A nanobody against a DUF2147 protein from Echinicola

Our target is a DUF2147 domain-containing protein from Echinicola, or possibly one domain of it: MTKVKLLLFSINMFFIWPIMAQDGEEILGEWVTSDGTAKLEIEKEKDSFFARVVWLANPNENGAPKLDHQNADRSLRQRPILGLKIIKSLQYKDGKWVDGELYDPESGETYSCQLKLDDKGVLEVRGYLGMPVFGRSVFWNRAK

Our starting binder is a nanobody of 112 residues: EVQLVESGGGLVQAGGSLRLSCVASGITVRRSSLAWYRQPPGNERDWVATIFRKSLLYADSVKGRFTVSRDNAKNTLYLQMNSLEPEDTATYYCWDMDDQIWGQGTLVTVSS

Modelled complex:
């Protein structure tokens, strides 16, 4: 009796699953301040975004690493600036990253924060107290 | 929940060496900004070293003598301390910068 072997036609239906939704992930990665003095990395943790200092042009002060000396909390003053999350709690909504918190180690002040990415790939970082319209902006360029 | 557990402290002669360990849970040391601090008797906590990605930072007082490193498989942060001096006597703490969590500390005593 002849053994019948079915010709298996390999129809490789690779369903290309869409990459996880573009939930504001275009800002992930490394950014450089417009004056070139710092690099920040934007990362996502669960459903929020944060920015961390990953490089400083002048990482030392008086022969020692720059520390968070201006912090209102004395227990935090001895922490280094390098590696510090300076932006956190950002939520992506309607083409912007909103409801964030911006800590400025130079002043020791904390601001509300939102980010906006323009059509040239420049990231506007807006810090404010109260209403965003009364804030001030700095601009970051993608590193690379 | 984040926990940091230090070990490896003890009594050592000046010029000697110790290796401190900090075992982490609730975080991944590979992705974390982790530091060693020390508190000399009767003094405030002082920053010693930070490891963040490829960046290794040291206080001037320990540069060249101490090395911070990590083992991602063991989720452990290390501090190798060489050429120890009496001024290195302190309780050493592991610290998670993001969550602001301290370990319990491990005492290092350097005798002259």

The site is largely made of loops, including the target's P65, L67 and most of the stretch from Q78 to K85. Its strands contribute E41, E43, R52, V53 and V54, while R74 and L76 are helical. Numbering runs sequentially along each chain, with no antibody scheme. All structures here are computed, and each effect comes from comparing predictions, not from measurement.

At the start, the binder's CDR2 lays F52 against the target's R52, V54 and G83, and pairs R53 with the target's E41 and E43. In CDR3, D98 forms salt bridges with the target's R52 and K85. The framework joins in too, with W47 resting on the target's P65 and P80. Each mutant is built from the best design so far, which we call the incumbent, and compared with it.

1. Relative to the starting design, S33T+Q100L makes the nanobody a better predicted binder. In CDR1, S33 only grazes the target's R52 and G83, whereas threonine hydrogen bonds to that arginine and to the glycine's backbone. In CDR3, leucine at 100 lies against the target's L76, as glutamine does before it. The new hydrogen bonds may help, or the greasier partner for L76 may, but the changes arrive together and we cannot divide the credit. Both are carried forward.

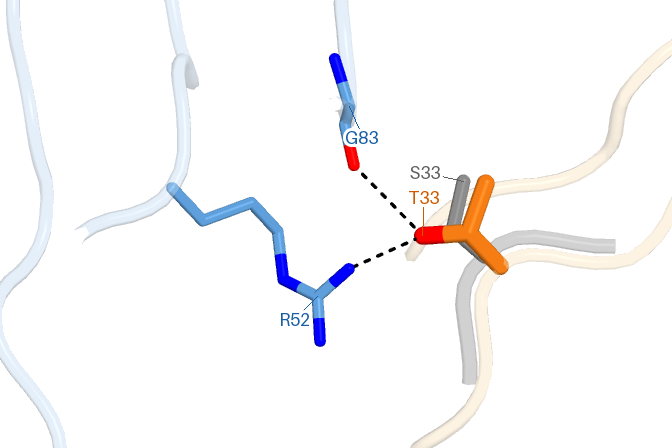
S33T beside the target's R52 and G83, with the old side chain in gray, the new one in orange and target residues in blue. Only one of the repeated predictions is pictured each time, with dashes for its possible hydrogen bonds; only those that persist from model to model count as bonds in the text.

2. If we now apply T33V, the binder is predicted to bind far more strongly. Valine has threonine's shape, with a methyl in place of the hydroxyl, so it gives up the hydrogen bonds to the target's R52 and G83 and simply nestles against G83. Elsewhere, the binder's W47 reaches the target's L67 and its L57 reaches the target's P65, while its Y37 loses a hydrogen bond to the backbone of the target's Q78. A reasonable inference is that this spot rewards a compact nonpolar group more than a polar one, which must shed water to bind. This mutant becomes the incumbent.

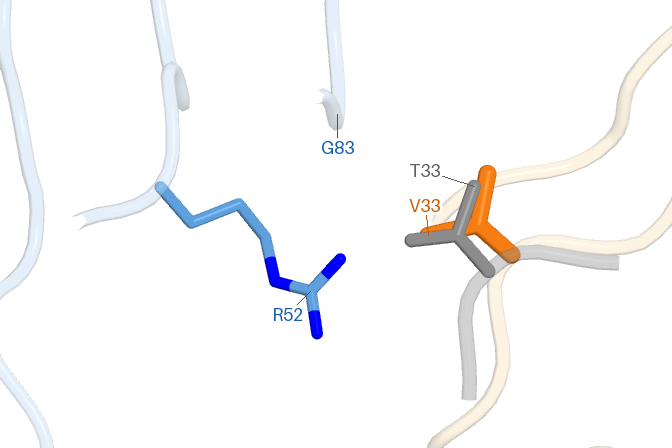
T33V, shown with the target's R52 and G83.

3. With V33Q in place, the expectation is much worse binding. Valine sits against the target's G83, but with glutamine the binder cannot be placed reliably, so we have no new contacts to inspect. A longer, polar side chain probably fits badly so close to the target's backbone. We keep V33.

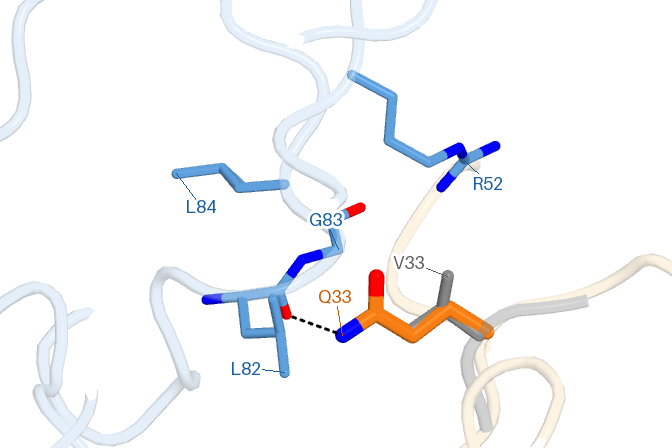
V33Q among the target's R52, L82, G83 and L84.

4. With M97Q applied, predicted binding is greatly enhanced. Methionine at this CDR3 position touches the target's R79, G83 and L84, and glutamine retains only the contact with R79. An amide may be more comfortable than a greasy side chain next to arginine, but the contacts alone do not explain so large a gain. Q97 joins the incumbent.

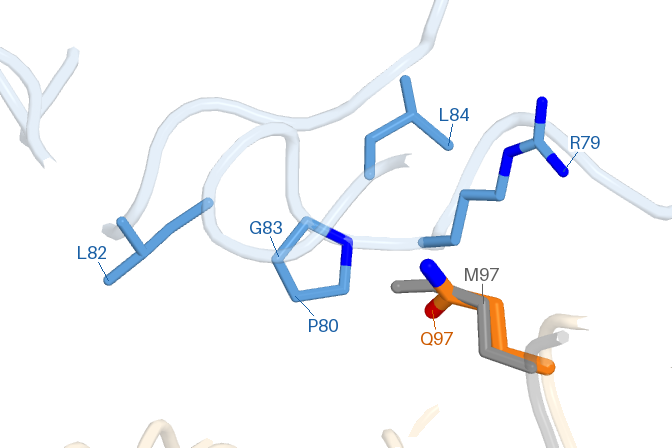
M97Q with the target's R79, P80, L82, G83 and L84.

5. Against that incumbent, D98H makes a far poorer binder in the prediction. The binder's aspartate forms a salt bridge with the target's R52 and leans on its K85. Histidine is bulkier and mostly neutral, and no trustworthy arrangement of the complex emerges. Losing a negative charge beside these basic residues is a likely cause. D98 stays.

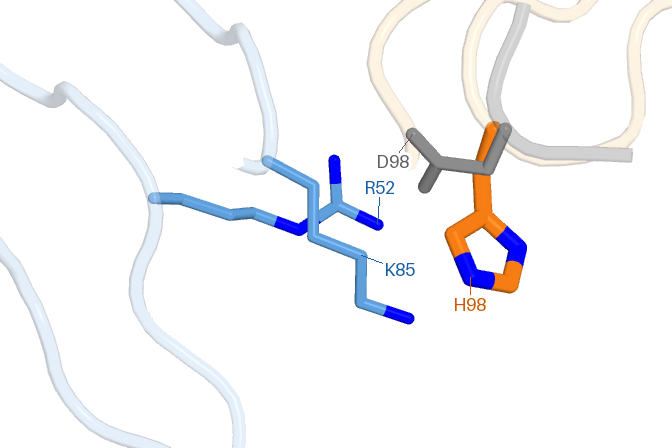
D98H next to the target's R52 and K85.

6. Change the binder by L100V, and it is expected to bind about as strongly. In the incumbent, L100 only brushes the target's L76, and the shorter valine makes no lasting contact with the target. There seems to be little here to lose. The incumbent keeps its leucine.

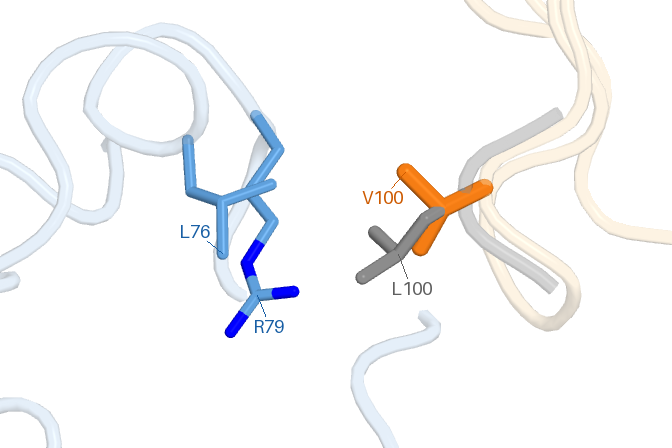
L100V, with the target's L76 and R79.

7. A binder carrying S55Y is modelled as binding about the same. This CDR2 serine scarcely reaches the target's L82. Tyrosine lies against that leucine and hydrogen bonds to the backbone of the target's V54, but the binder's F52 loses its own contact with L82. The gain and the loss may cancel, and we stay with S55.

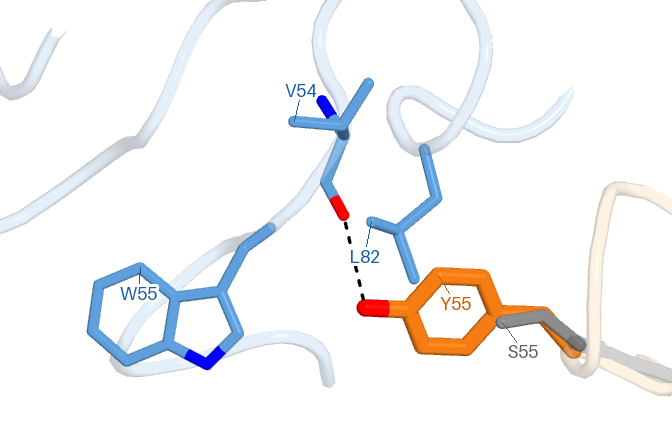
S55Y alongside the target's V54, W55 and L82.

8. With F52M+D98E applied, computed binding is sharply reduced. In the incumbent, F52 covers the target's R52, V54, L82 and G83, while D98 engages the target's R52 and K85. The mutant has no dependable bound structure. Methionine stays hydrophobic but lacks the ring, and glutamate keeps the charge but carries it one carbon farther out. Either change, or both, could be responsible, and neither is kept.

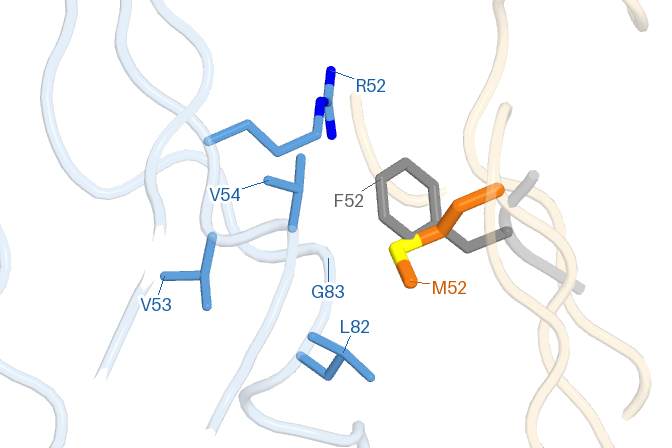
F52M with the target's R52, V53, V54, L82 and G83.

9. Compared with the incumbent, F52L alone gives a much poorer predicted binder. Leucine still meets the target's L82 and G83, but no longer reaches R52 and V54 on the target's strand. The binder's V33 picks up a contact with that arginine, apparently without making up the difference. This suggests that being hydrophobic is not enough, and that the broad ring matters because it spans strand and loop. F52 remains.

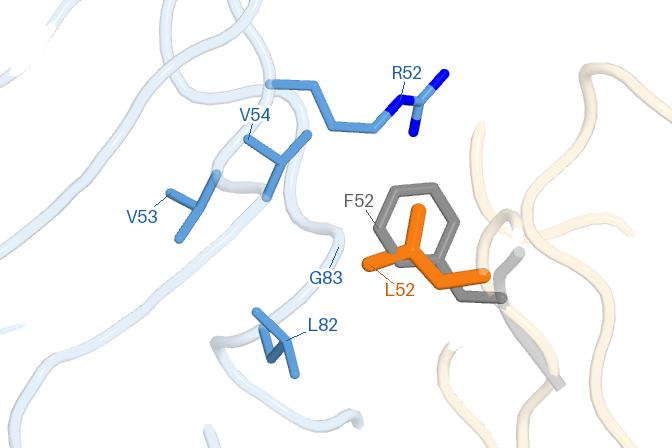
F52L beside the target's R52, V53, V54, L82 and G83.

10. If we make T50E, the binder is predicted to bind far less strongly. Both threonine and glutamate at this CDR2 position rest against the target's P80, but in the mutant the binder's W47 loses touch with the target's L67. A longer, charged side chain beside proline, which offers no countercharge, may unsettle the neighbouring framework contacts. We keep T50.

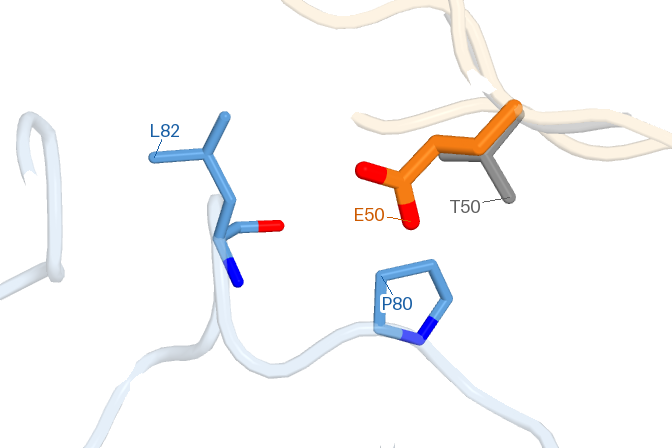
T50E near the target's P80 and L82.

11. With Q97N+D98W in place, the prediction is much worse binding. The incumbent sets Q97 against the target's R79 and D98 against the target's R52 and K85, whereas the mutant's position on the target is too uncertain to read. Replacing the acid with a large neutral ring is a natural suspect, given D98H, but we have not seen the shortening at 97 on its own. The incumbent stands.

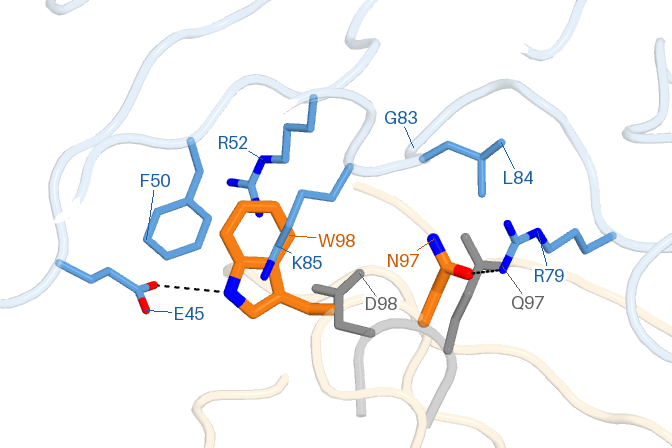
Q97N+D98W amid target residues including R52, R79, G83, L84 and K85.

12. With L100E applied, modelled binding is roughly maintained. Glutamate, like leucine, only skims the target's L76. Exchanging a hydrophobic side chain for a charged one to so little effect suggests that position 100 lies at the rim of the interface. The change is not carried forward.

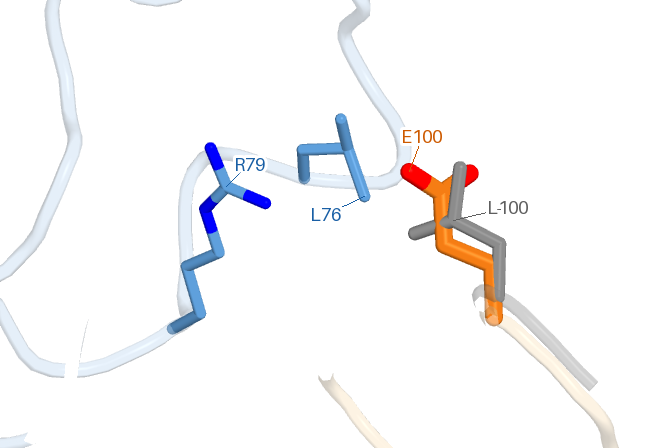
L100E, shown with the target's L76 and R79.

13. Relative to the incumbent, F52Q makes a far weaker binder by prediction. Glutamine hydrogen bonds to the backbone of the target's L82 and G83 and still lies against L82. However, the ring's contacts with the target's R52 and V54 disappear, and the binder's V33 comes away from the target's G83. As with leucine, the side chain holds the loop and lets go of the strand, and new hydrogen bonds do not seem to compensate. Phenylalanine stays.

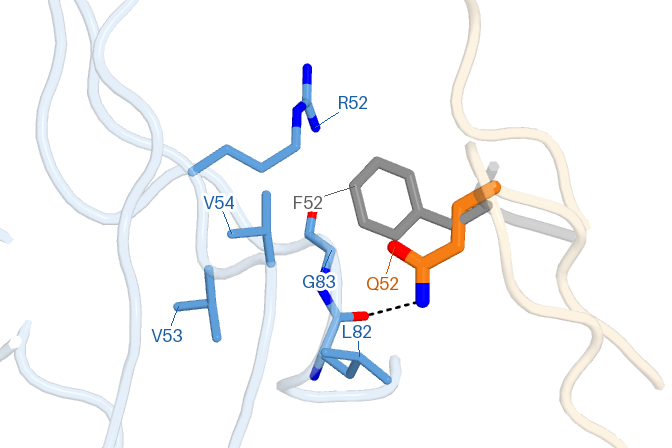
F52Q among the target's R52, V53, V54, L82 and G83.

14. Give the binder S55H, and it is expected to bind about as strongly as before. Histidine settles against the target's L82, which serine hardly touches. As with tyrosine, a fuller contact from this position brings no clear predicted benefit, so S55 remains.

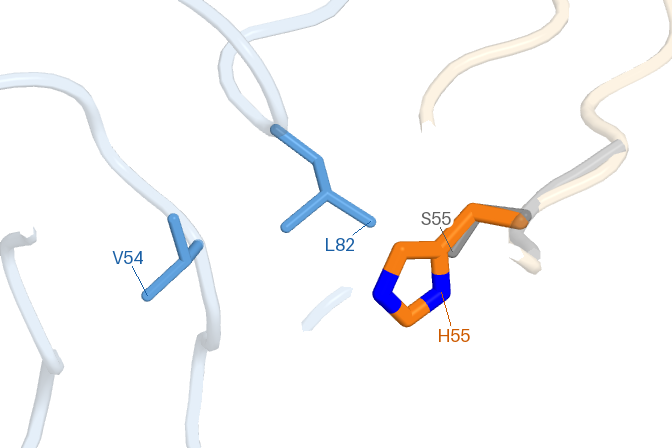
S55H next to the target's V54 and L82.

15. With Y58R in place, the binder is computed to bind much the same. Tyrosine and arginine each make only glancing contact with the target's P65. This CDR2 position is probably too peripheral for the exchange of a ring for a positive charge to matter. The incumbent is unchanged.

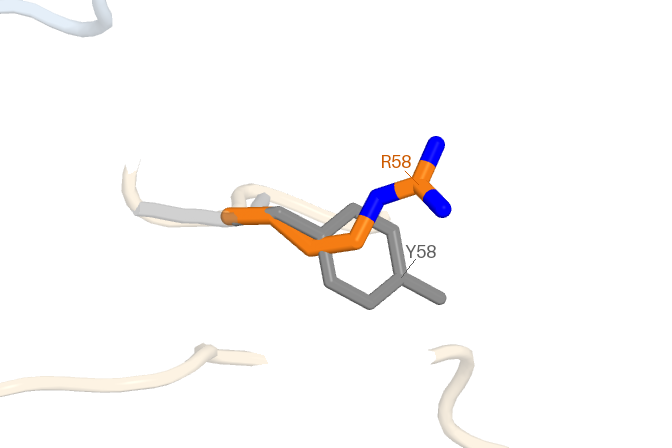
Y58R, with no target residue close enough to be drawn.

16. With T50V applied, predicted binding is greatly reduced. Valine touches the target's P80 just as threonine does, but the surrounding contacts shift. The binder's Y37 gains contact with the target's Q78, including a hydrogen bond to its backbone, and the binder's D60 meets the target's G63. Meanwhile the binder loses the salt bridge from E44 to the target's R74, the backbone hydrogen bond from R45 to the target's Q78, and the contact of W47 with the target's L67. That last loss also occurs with T50E, so threonine's small size and hydroxyl together may help seat the framework. Notice that the same substitution has the opposite predicted effect at position 33. T50 is retained.

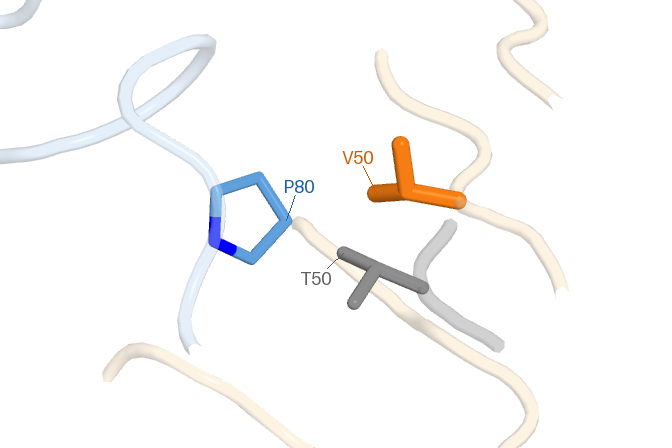
T50V beside the target's P80.

The best design overall is therefore the fourth mutant, which differs from the start by S33V+M97Q+Q100L. It is predicted to bind far better than the starting nanobody, and its interface is modelled with confidence.

Here is its sequence: EVQLVESGGGLVQAGGSLRLSCVASGITVRRSVLAWYRQPPGNERDWVATIFRKSLLYADSVKGRFTVSRDNAKNTLYLQMNSLEPEDTATYYCWDQDDLIWGQGTLVTVSS

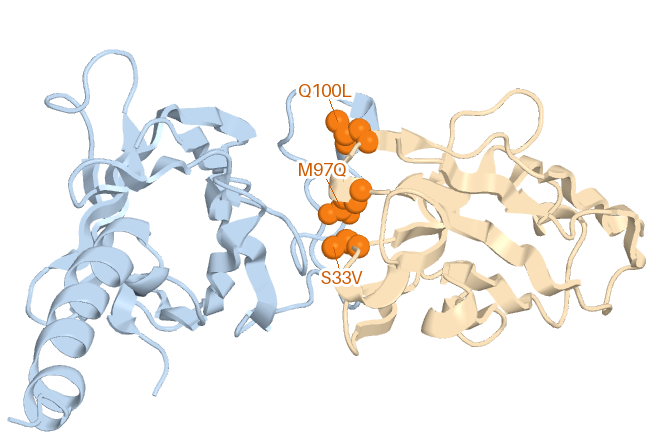
The whole final complex, with the target in pale blue, the binder in pale orange and the side chains that differ from the start as orange spheres.

So what does this target want from a binder? Around its G83, the predictions favor close nonpolar contact: a compact valine at binder position 33, and a phenylalanine at 52 that reaches across to the target's R52 and V54. They favor threonine at 50 against the target's P80, glutamine over methionine at 97 beside the target's R79, and aspartate at 98 facing the target's R52 and K85.

Other binder residues support the modelled interface, although no mutant tests them. R53 pairs with the target's E41 and E43, and E44 with the target's R74. The binder's R45 and W47 use their backbones to hydrogen bond with the target's Q78, while its W47, L57 and W95 cover the target's exposed prolines and leucines.

Binder positions 55, 58 and 100 tolerate the single changes tried, with no clear gain. The predictions argue against glutamine at 33, against trading the ring at 52 for leucine or glutamine, against glutamate or even the similarly shaped valine at 50, and against giving up the acid at 98. They also warn against judging a change by the hydrogen bonds it adds, since at both 33 and 52 the favored side chain makes none.